A binder for this site on an actinomycete single-stranded DNA-binding protein has a mixed surface to deal with. Arginines and glutamates lie along beta strands among hydrophobic side chains, and a short loop presents an alanine and a valine. A side chain that suits one of these neighbours may be at odds with the next.

The target sequence is: MSAPTNEGTTPSSQETVEAVNDVRLVGRLAAPAESRELPSGDTLVAFRVVVDRPPGQQQRQRVDALECVVWSGRVKRSVRTWREGDVVEVSGSIRRRFFRTAVGTGSRVEVEVRSGRVLRRARSG

The binder is a nanobody, which starts as: QLQLVESGGGLVQAGGSMRLSCAASRNIIDFLTGWHRQAPGKQRELVAKIQDDDTDYADSVKGRFTISRDNTKNTVYLQMNSLKVEDTAVYYCAAASLYNGESYWGQGTQVTVSS

Numbering runs sequentially along each chain and follows no antibody scheme. All structures and binding outcomes here are computer predictions, with nothing measured.

At the start, binder Leu32, His36, Ala94 and Ala96 surround target Val103, while binder Lys49 and Gln51 hydrogen-bond to the target backbone. Binder Leu98 rests on target Phe99, and binder Tyr99 on target Arg36. Mutations are always in the binder, and each variant is made from and compared with the best design so far, called the reference.

What happens on mutating Gly34 to Phe in CDR1 and Ala94 to Tyr in CDR3? Predicted affinity is far lower. Originally, Ala94 sits against target Val103 and Gly34 just grazes it. The variant has no reliable pose, but two aromatic rings probably overfill the space that receives the valine.

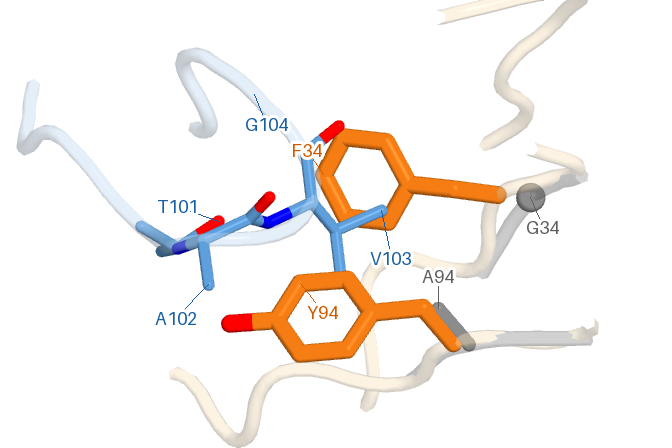
Gly34 to Phe and Ala94 to Tyr are overlaid on the earlier pose near target Val103, with old side chains gray, new ones orange and target residues blue. Here and below, any dashes link polar atoms that lie close in one sampled model; some don't hold up in repeat predictions, and the text doesn't count them.

Does reversing a CDR2 charge, Lys49 to Glu, matter? Predicted binding is essentially unchanged, and the reference stays. Lysine donates a hydrogen bond to the backbone of target Thr105, whereas glutamate only skims that region. Packing against target Arg36 and Ala102 also disappears, so these contacts seem dispensable here.

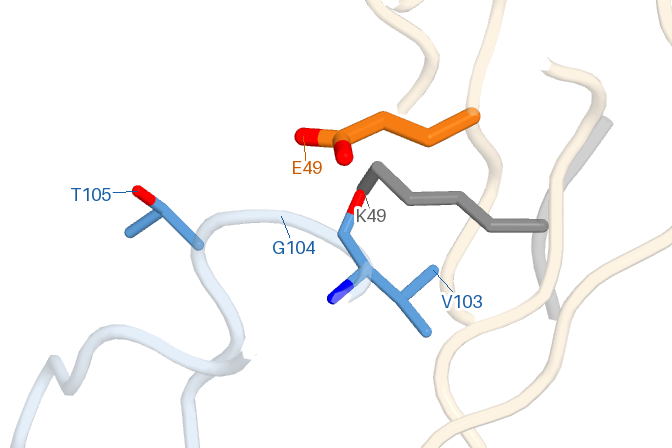
Lys49 to Glu is shown beside target Val103, Gly104 and Thr105.

How do Asp30 to Leu and Leu32 to Gly in CDR1 fare with Lys49 to Arg? The variant scores below the reference. It removes an acid lying close to target Glu67, but also the leucine covering target Val103 and Gly104. Losing that cover is a plausible cause, though three simultaneous mutations and an uncertain pose leave the matter open.

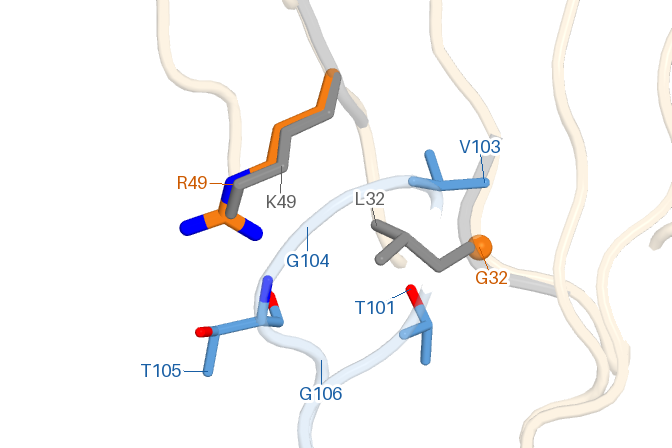
Leu32 to Gly and Lys49 to Arg are overlaid on the earlier pose near target Val103, Gly104 and Thr105.

What about Thr33 to Phe in CDR1 with Gln51 to His in CDR2? Predicted binding is sharply reduced. In the reference, Thr33 lightly touches target Val103 and Gln51 hydrogen-bonds to the backbone of target Ser107. Either new ring might fit poorly, but no dependable pose is available to tell.

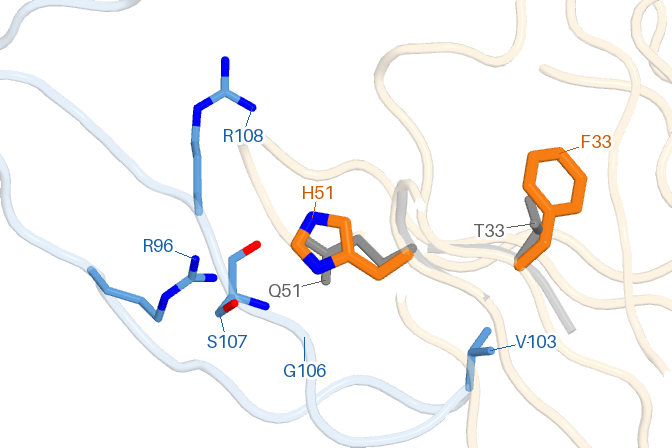
Thr33 to Phe and Gln51 to His are laid onto the earlier pose beside target Val103, Ser107 and Arg108.

What does Tyr99 to Gln do in CDR3? Predicted affinity is higher, and this variant becomes the reference. Where tyrosine leans on target Arg36, glutamine hydrogen-bonds to it through its own backbone, and binder Leu98 gains a backbone hydrogen bond to target Arg108. Since both bonds use the main chain, removing the ring may let the loop settle more favourably.

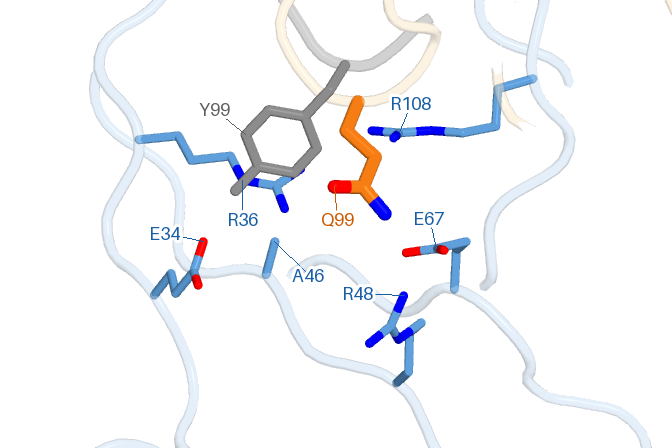
Tyr99 to Gln appears with target Glu34, Arg36 and Arg108.

Next door in CDR3, how does Leu98 to His compare? It comes out behind in the prediction. Histidine still lies against target Phe99, packs and hydrogen-bonds with target Arg108, and adds a backbone hydrogen bond to target Arg97. Further bonds appear elsewhere, so the contacts do not explain the loss. Perhaps partly burying a polar ring costs more than these bonds repay.

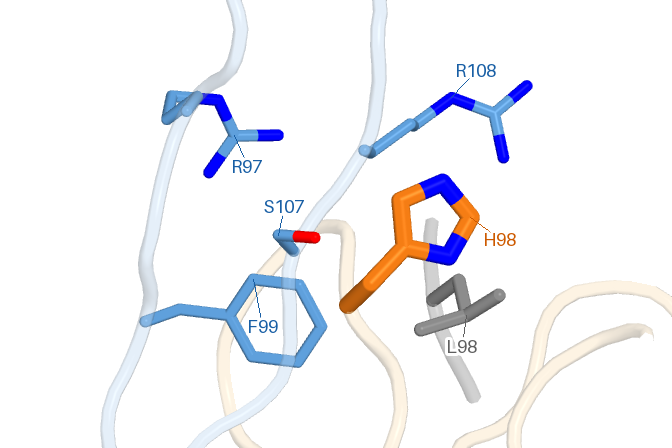
Leu98 to His is drawn among target Arg97, Phe99 and Arg108.

What follows from changing all three CDRs, with Ile29 to Arg, Gln51 to Leu and Gly101 to Arg? Predicted binding is improved, and all three are carried forward. The pose shifts. Unlike Ile29, which has no stable contact, Arg29 forms a salt bridge with target Glu67 and a backbone hydrogen bond to target Arg108. Leu51 trades the bond to target Ser107 for packing against Arg108, which also gains salt bridges from binder Asp30 and Asp52. Arg101 reaches target Pro39 and Phe99. Together, these gains apparently outweigh placing the new arginines near target Arg48 and Arg97, though no single mutation can take the credit.

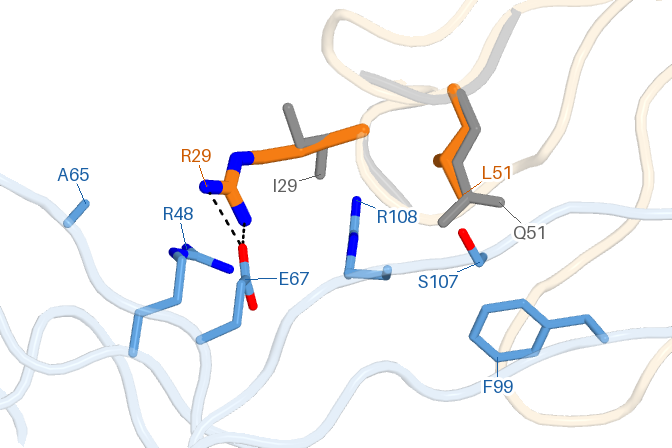
Ile29 to Arg and Gln51 to Leu are shown near target Arg48, Glu67 and Arg108, with the old binder laid onto the new pose.

Where do Thr33 to Met, Gln99 to Asp and Arg101 to Gly lead? The variant scores about level with the reference and is not kept. Met33, like threonine, hardly reaches target Val103. Asp99 gains a salt bridge with target Arg36, while Gly101 gives up packing on target Pro39 and Phe99 but removes a positive charge near target Arg97. These effects may cancel, or each may be small.

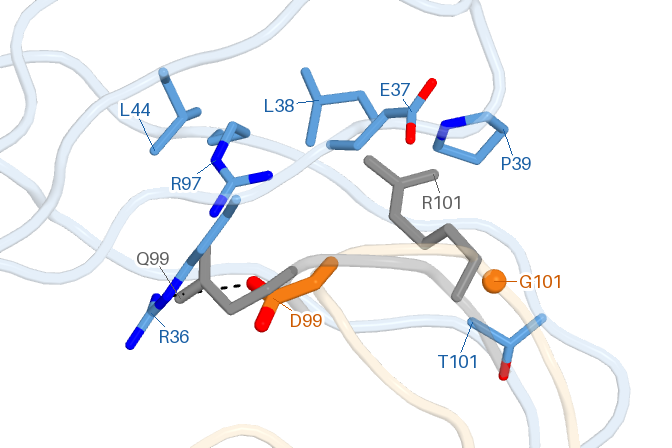
Gln99 to Asp and Arg101 to Gly appear with target Arg36, Pro39 and Arg97.

How does Leu51 to Gln combine with Gln99 to Val? Predicted affinity is lower. Gln51 recovers its bond to the backbone of target Ser107 at the expense of packing on target Arg108, and Val99 loses hold of target Arg36. Binder Arg29 also loses its backbone bond to Arg108. Poorer packing along both target arginines is a reasonable explanation.

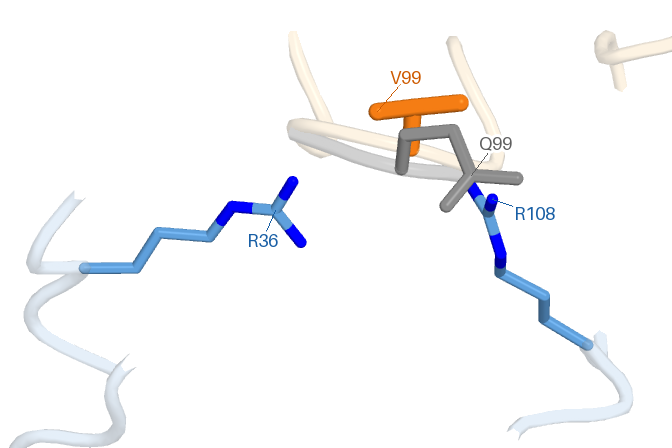
Gln99 to Val is shown with target Arg36 and Arg108, the old binder superimposed on the new pose.

What is the effect of Arg29 to His together with Ala94 to Ile and Asn100 to Arg in CDR3? The combination is predicted to be harmful. His29 makes a hydrogen bond to target Glu67 in place of the salt bridge. Ile94 still meets target Val103, but framework His36 no longer does, and position 100 remains peripheral. Either the lost charge pair or crowding around the valine could be responsible.

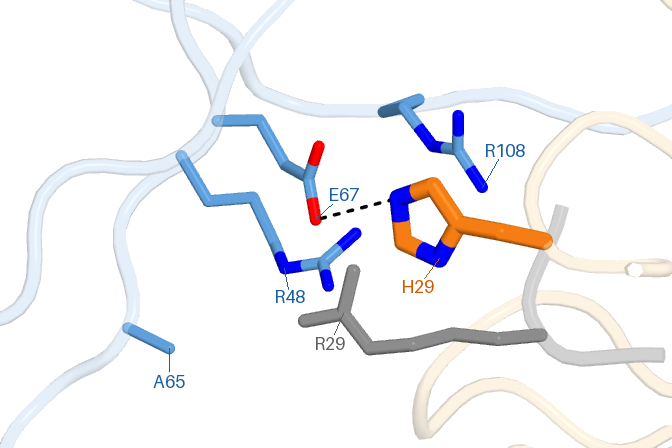
Arg29 to His is drawn beside target Arg48, Glu67 and Arg108.

And Arg29 to Asn with Leu51 to Met and Gln99 to Glu? Predicted binding is about the same, so the reference stands. Asn29 keeps only the backbone bond to target Arg108, Met51 lies against target Phe99 and Arg108, and Glu99 still rests on target Arg36. The salt bridge to target Glu67 thus looks replaceable, perhaps because repulsion from target Arg48 disappears with it.

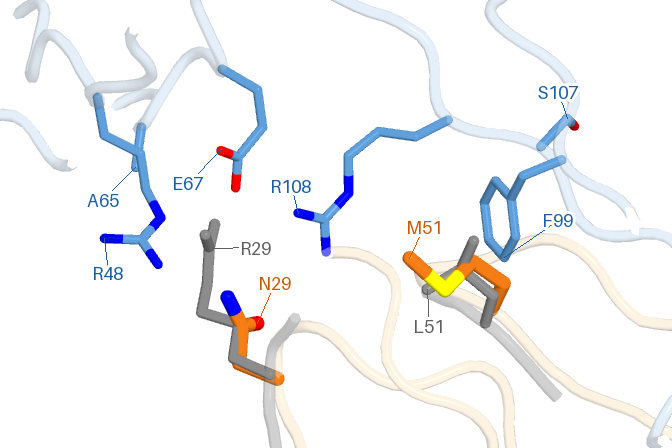
Arg29 to Asn and Leu51 to Met appear among target Glu67, Phe99 and Arg108.

What do Arg101 to Met and Ser103 to Met bring to CDR3? This variant scores below the reference. Met101 preserves packing on target Pro39 and Phe99 without a charge near target Arg97, and Met103 adds packing on target Ala102 and Val103. However, binder Ala94 loses contact with Val103, suggesting that the extra bulk disturbs the existing fit.

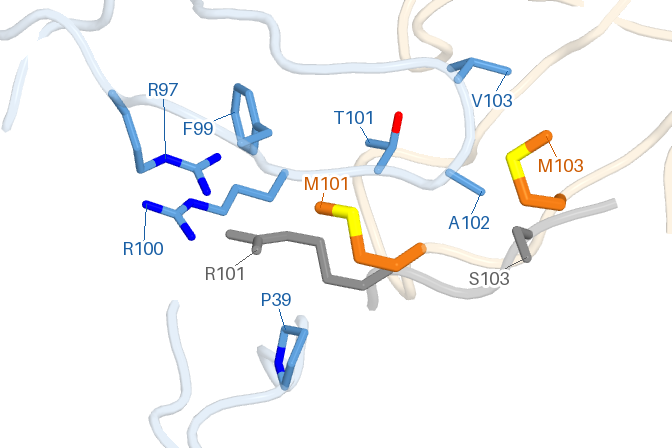
Arg101 to Met and Ser103 to Met are shown with target Pro39, Phe99, Ala102 and Val103.

How do Lys49 to Gln and Asp54 to Glu in CDR2 fare alongside Gln99 to Asn? They are predicted to be harmless but bring no clear gain, and are not kept. Gln49 maintains the bond to the backbone of target Thr105, Glu54 the salt bridge with target Arg96, and Asn99 the packing on target Arg36. New hydrogen bonds to target Ser107 and Arg36 seem to add little, possibly because they replace bonds to water.

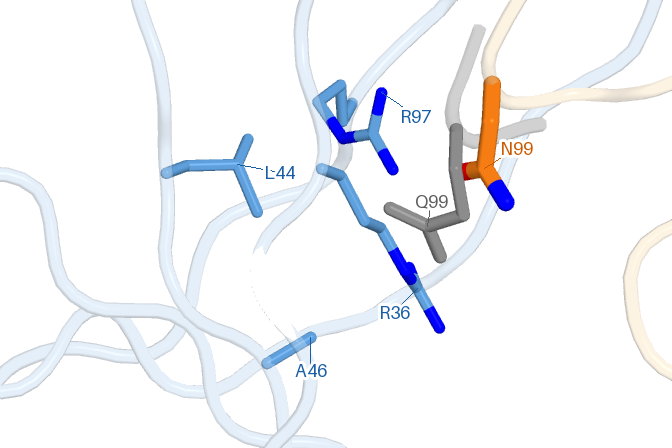
Gln99 to Asn is drawn near target Arg36, Leu44 and Ala46.

What happens with Asp52 to Thr alone, in CDR2? Predicted affinity is much lower. Aspartate forms a salt bridge with target Arg108 that neutral threonine cannot make, and the variant cannot be placed with confidence. This single mutation points to the charge pair as an anchor, although threonine might also alter the loop's shape.

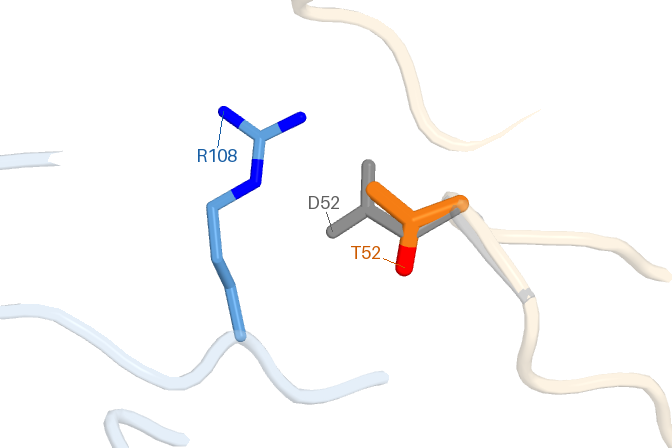
Asp52 to Thr is overlaid on the earlier pose beside target Arg108.

How does the adjacent mutation Leu51 to Asp compare? It comes out far behind in the prediction. Leucine lies against target Arg108, and the variant has no trustworthy pose. An acid might seem a natural partner for arginine, but arginine also offers a hydrocarbon stem for packing. Aspartate probably forfeits that packing while putting another negative charge beside binder Asp52.

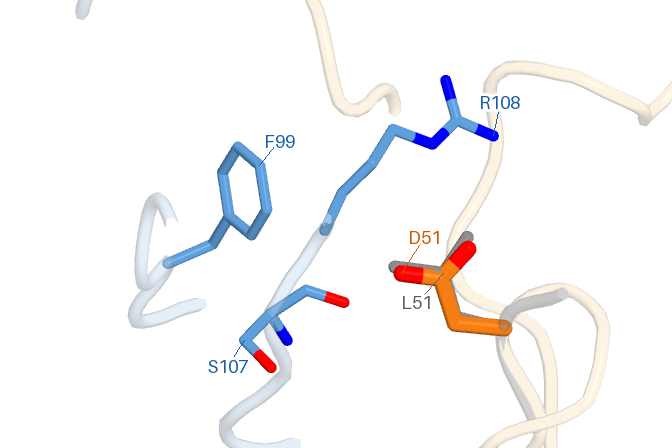
Leu51 to Asp is laid onto the earlier pose near target Phe99, Ser107 and Arg108.

What results from Asp30 to Asn with Gln99 to Leu? Predicted binding is greatly improved, making this the new reference. Asp30 pairs with target Arg108 but sits near target Glu34 and Glu67, whereas neutral Asn30 hydrogen-bonds to both Glu34 and Arg108. Leu99 extends the packing from target Arg36 to target Glu34 and Leu44, and binder Asn100 now meets Arg36 too. Relieved repulsion and broader packing may both contribute, but neither mutation is tested alone.

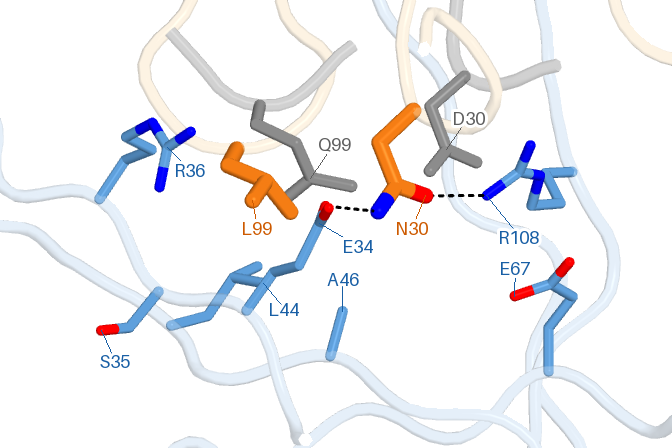
Asp30 to Asn and Gln99 to Leu appear among target Glu34, Arg36, Leu44, Glu67 and Arg108.

What does Gly34 to Asp do in CDR1? The variant scores far below the reference. Glycine lies at the edge of target Val103, and with aspartate no reliable pose emerges. A charged side chain probably has neither room nor a partner beside the valine, which fits the earlier loss when phenylalanine occupies this position.

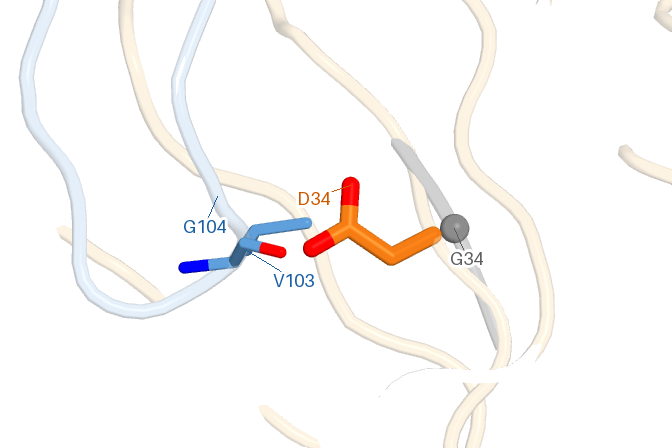
Gly34 to Asp is overlaid on the earlier pose near target Val103 and Gly104.

Does Asp54 to Thr in CDR2 make a difference? Predicted binding is effectively unchanged, and the reference is retained. In this reference Asp54 only brushes target Ser107, and threonine makes no lasting contact, as suits a position on the rim. Elsewhere, binder Arg26 gains a salt bridge with target Glu34, while binder Leu51 loses its packing on target Phe99.

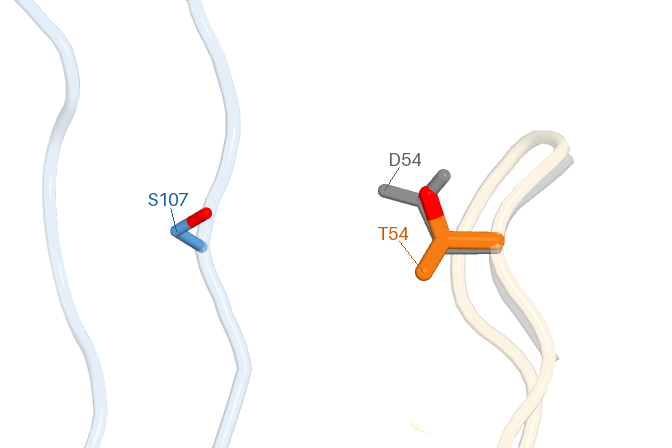
Asp54 to Thr is shown with target Ser107.

The best design overall carries Ile29 to Arg, Asp30 to Asn, Gln51 to Leu, Tyr99 to Leu and Gly101 to Arg. Its predicted affinity is far higher than that of the starting nanobody, and its interface is modelled with confidence.

Its sequence is: QLQLVESGGGLVQAGGSMRLSCAASRNIRNFLTGWHRQAPGKQRELVAKILDDDTDYADSVKGRFTISRDNTKNTVYLQMNSLKVEDTAVYYCAAASLLNRESYWGQGTQVTVSS

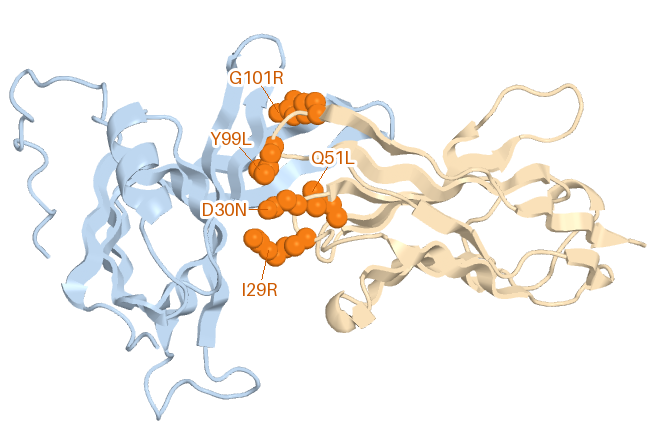
The whole final complex is shown with the target pale blue, the binder pale orange and side chains that differ from the start as orange spheres.

The predictions favour a binder that cradles target Val103 with Leu32, His36, Ala94 and Ala96, while keeping glycine at position 34. Variants that add bulk at binder positions 34, 94 or 103, or charge at 34, all fall behind. Around target Arg108 and Phe99, the preference is for aspartate at binder position 52, with nonpolar packing from leucine at 98 and leucine or perhaps methionine at 51. Removing that aspartate, adding another at 51 or putting histidine at 98 is predicted to be harmful.

Near target Glu34, Arg36 and Leu44, the favoured pairing is a neutral hydrogen-bonding side chain at binder position 30 with leucine at 99. Binder positions 49 and 54 tolerate other polar residues, and the arginines at 29 and 101 appear replaceable in some combinations. Across this site, the predictions favour close packing and charges that suit all their neighbours, while extra hydrogen bonds or salt bridges do not reliably bring a gain.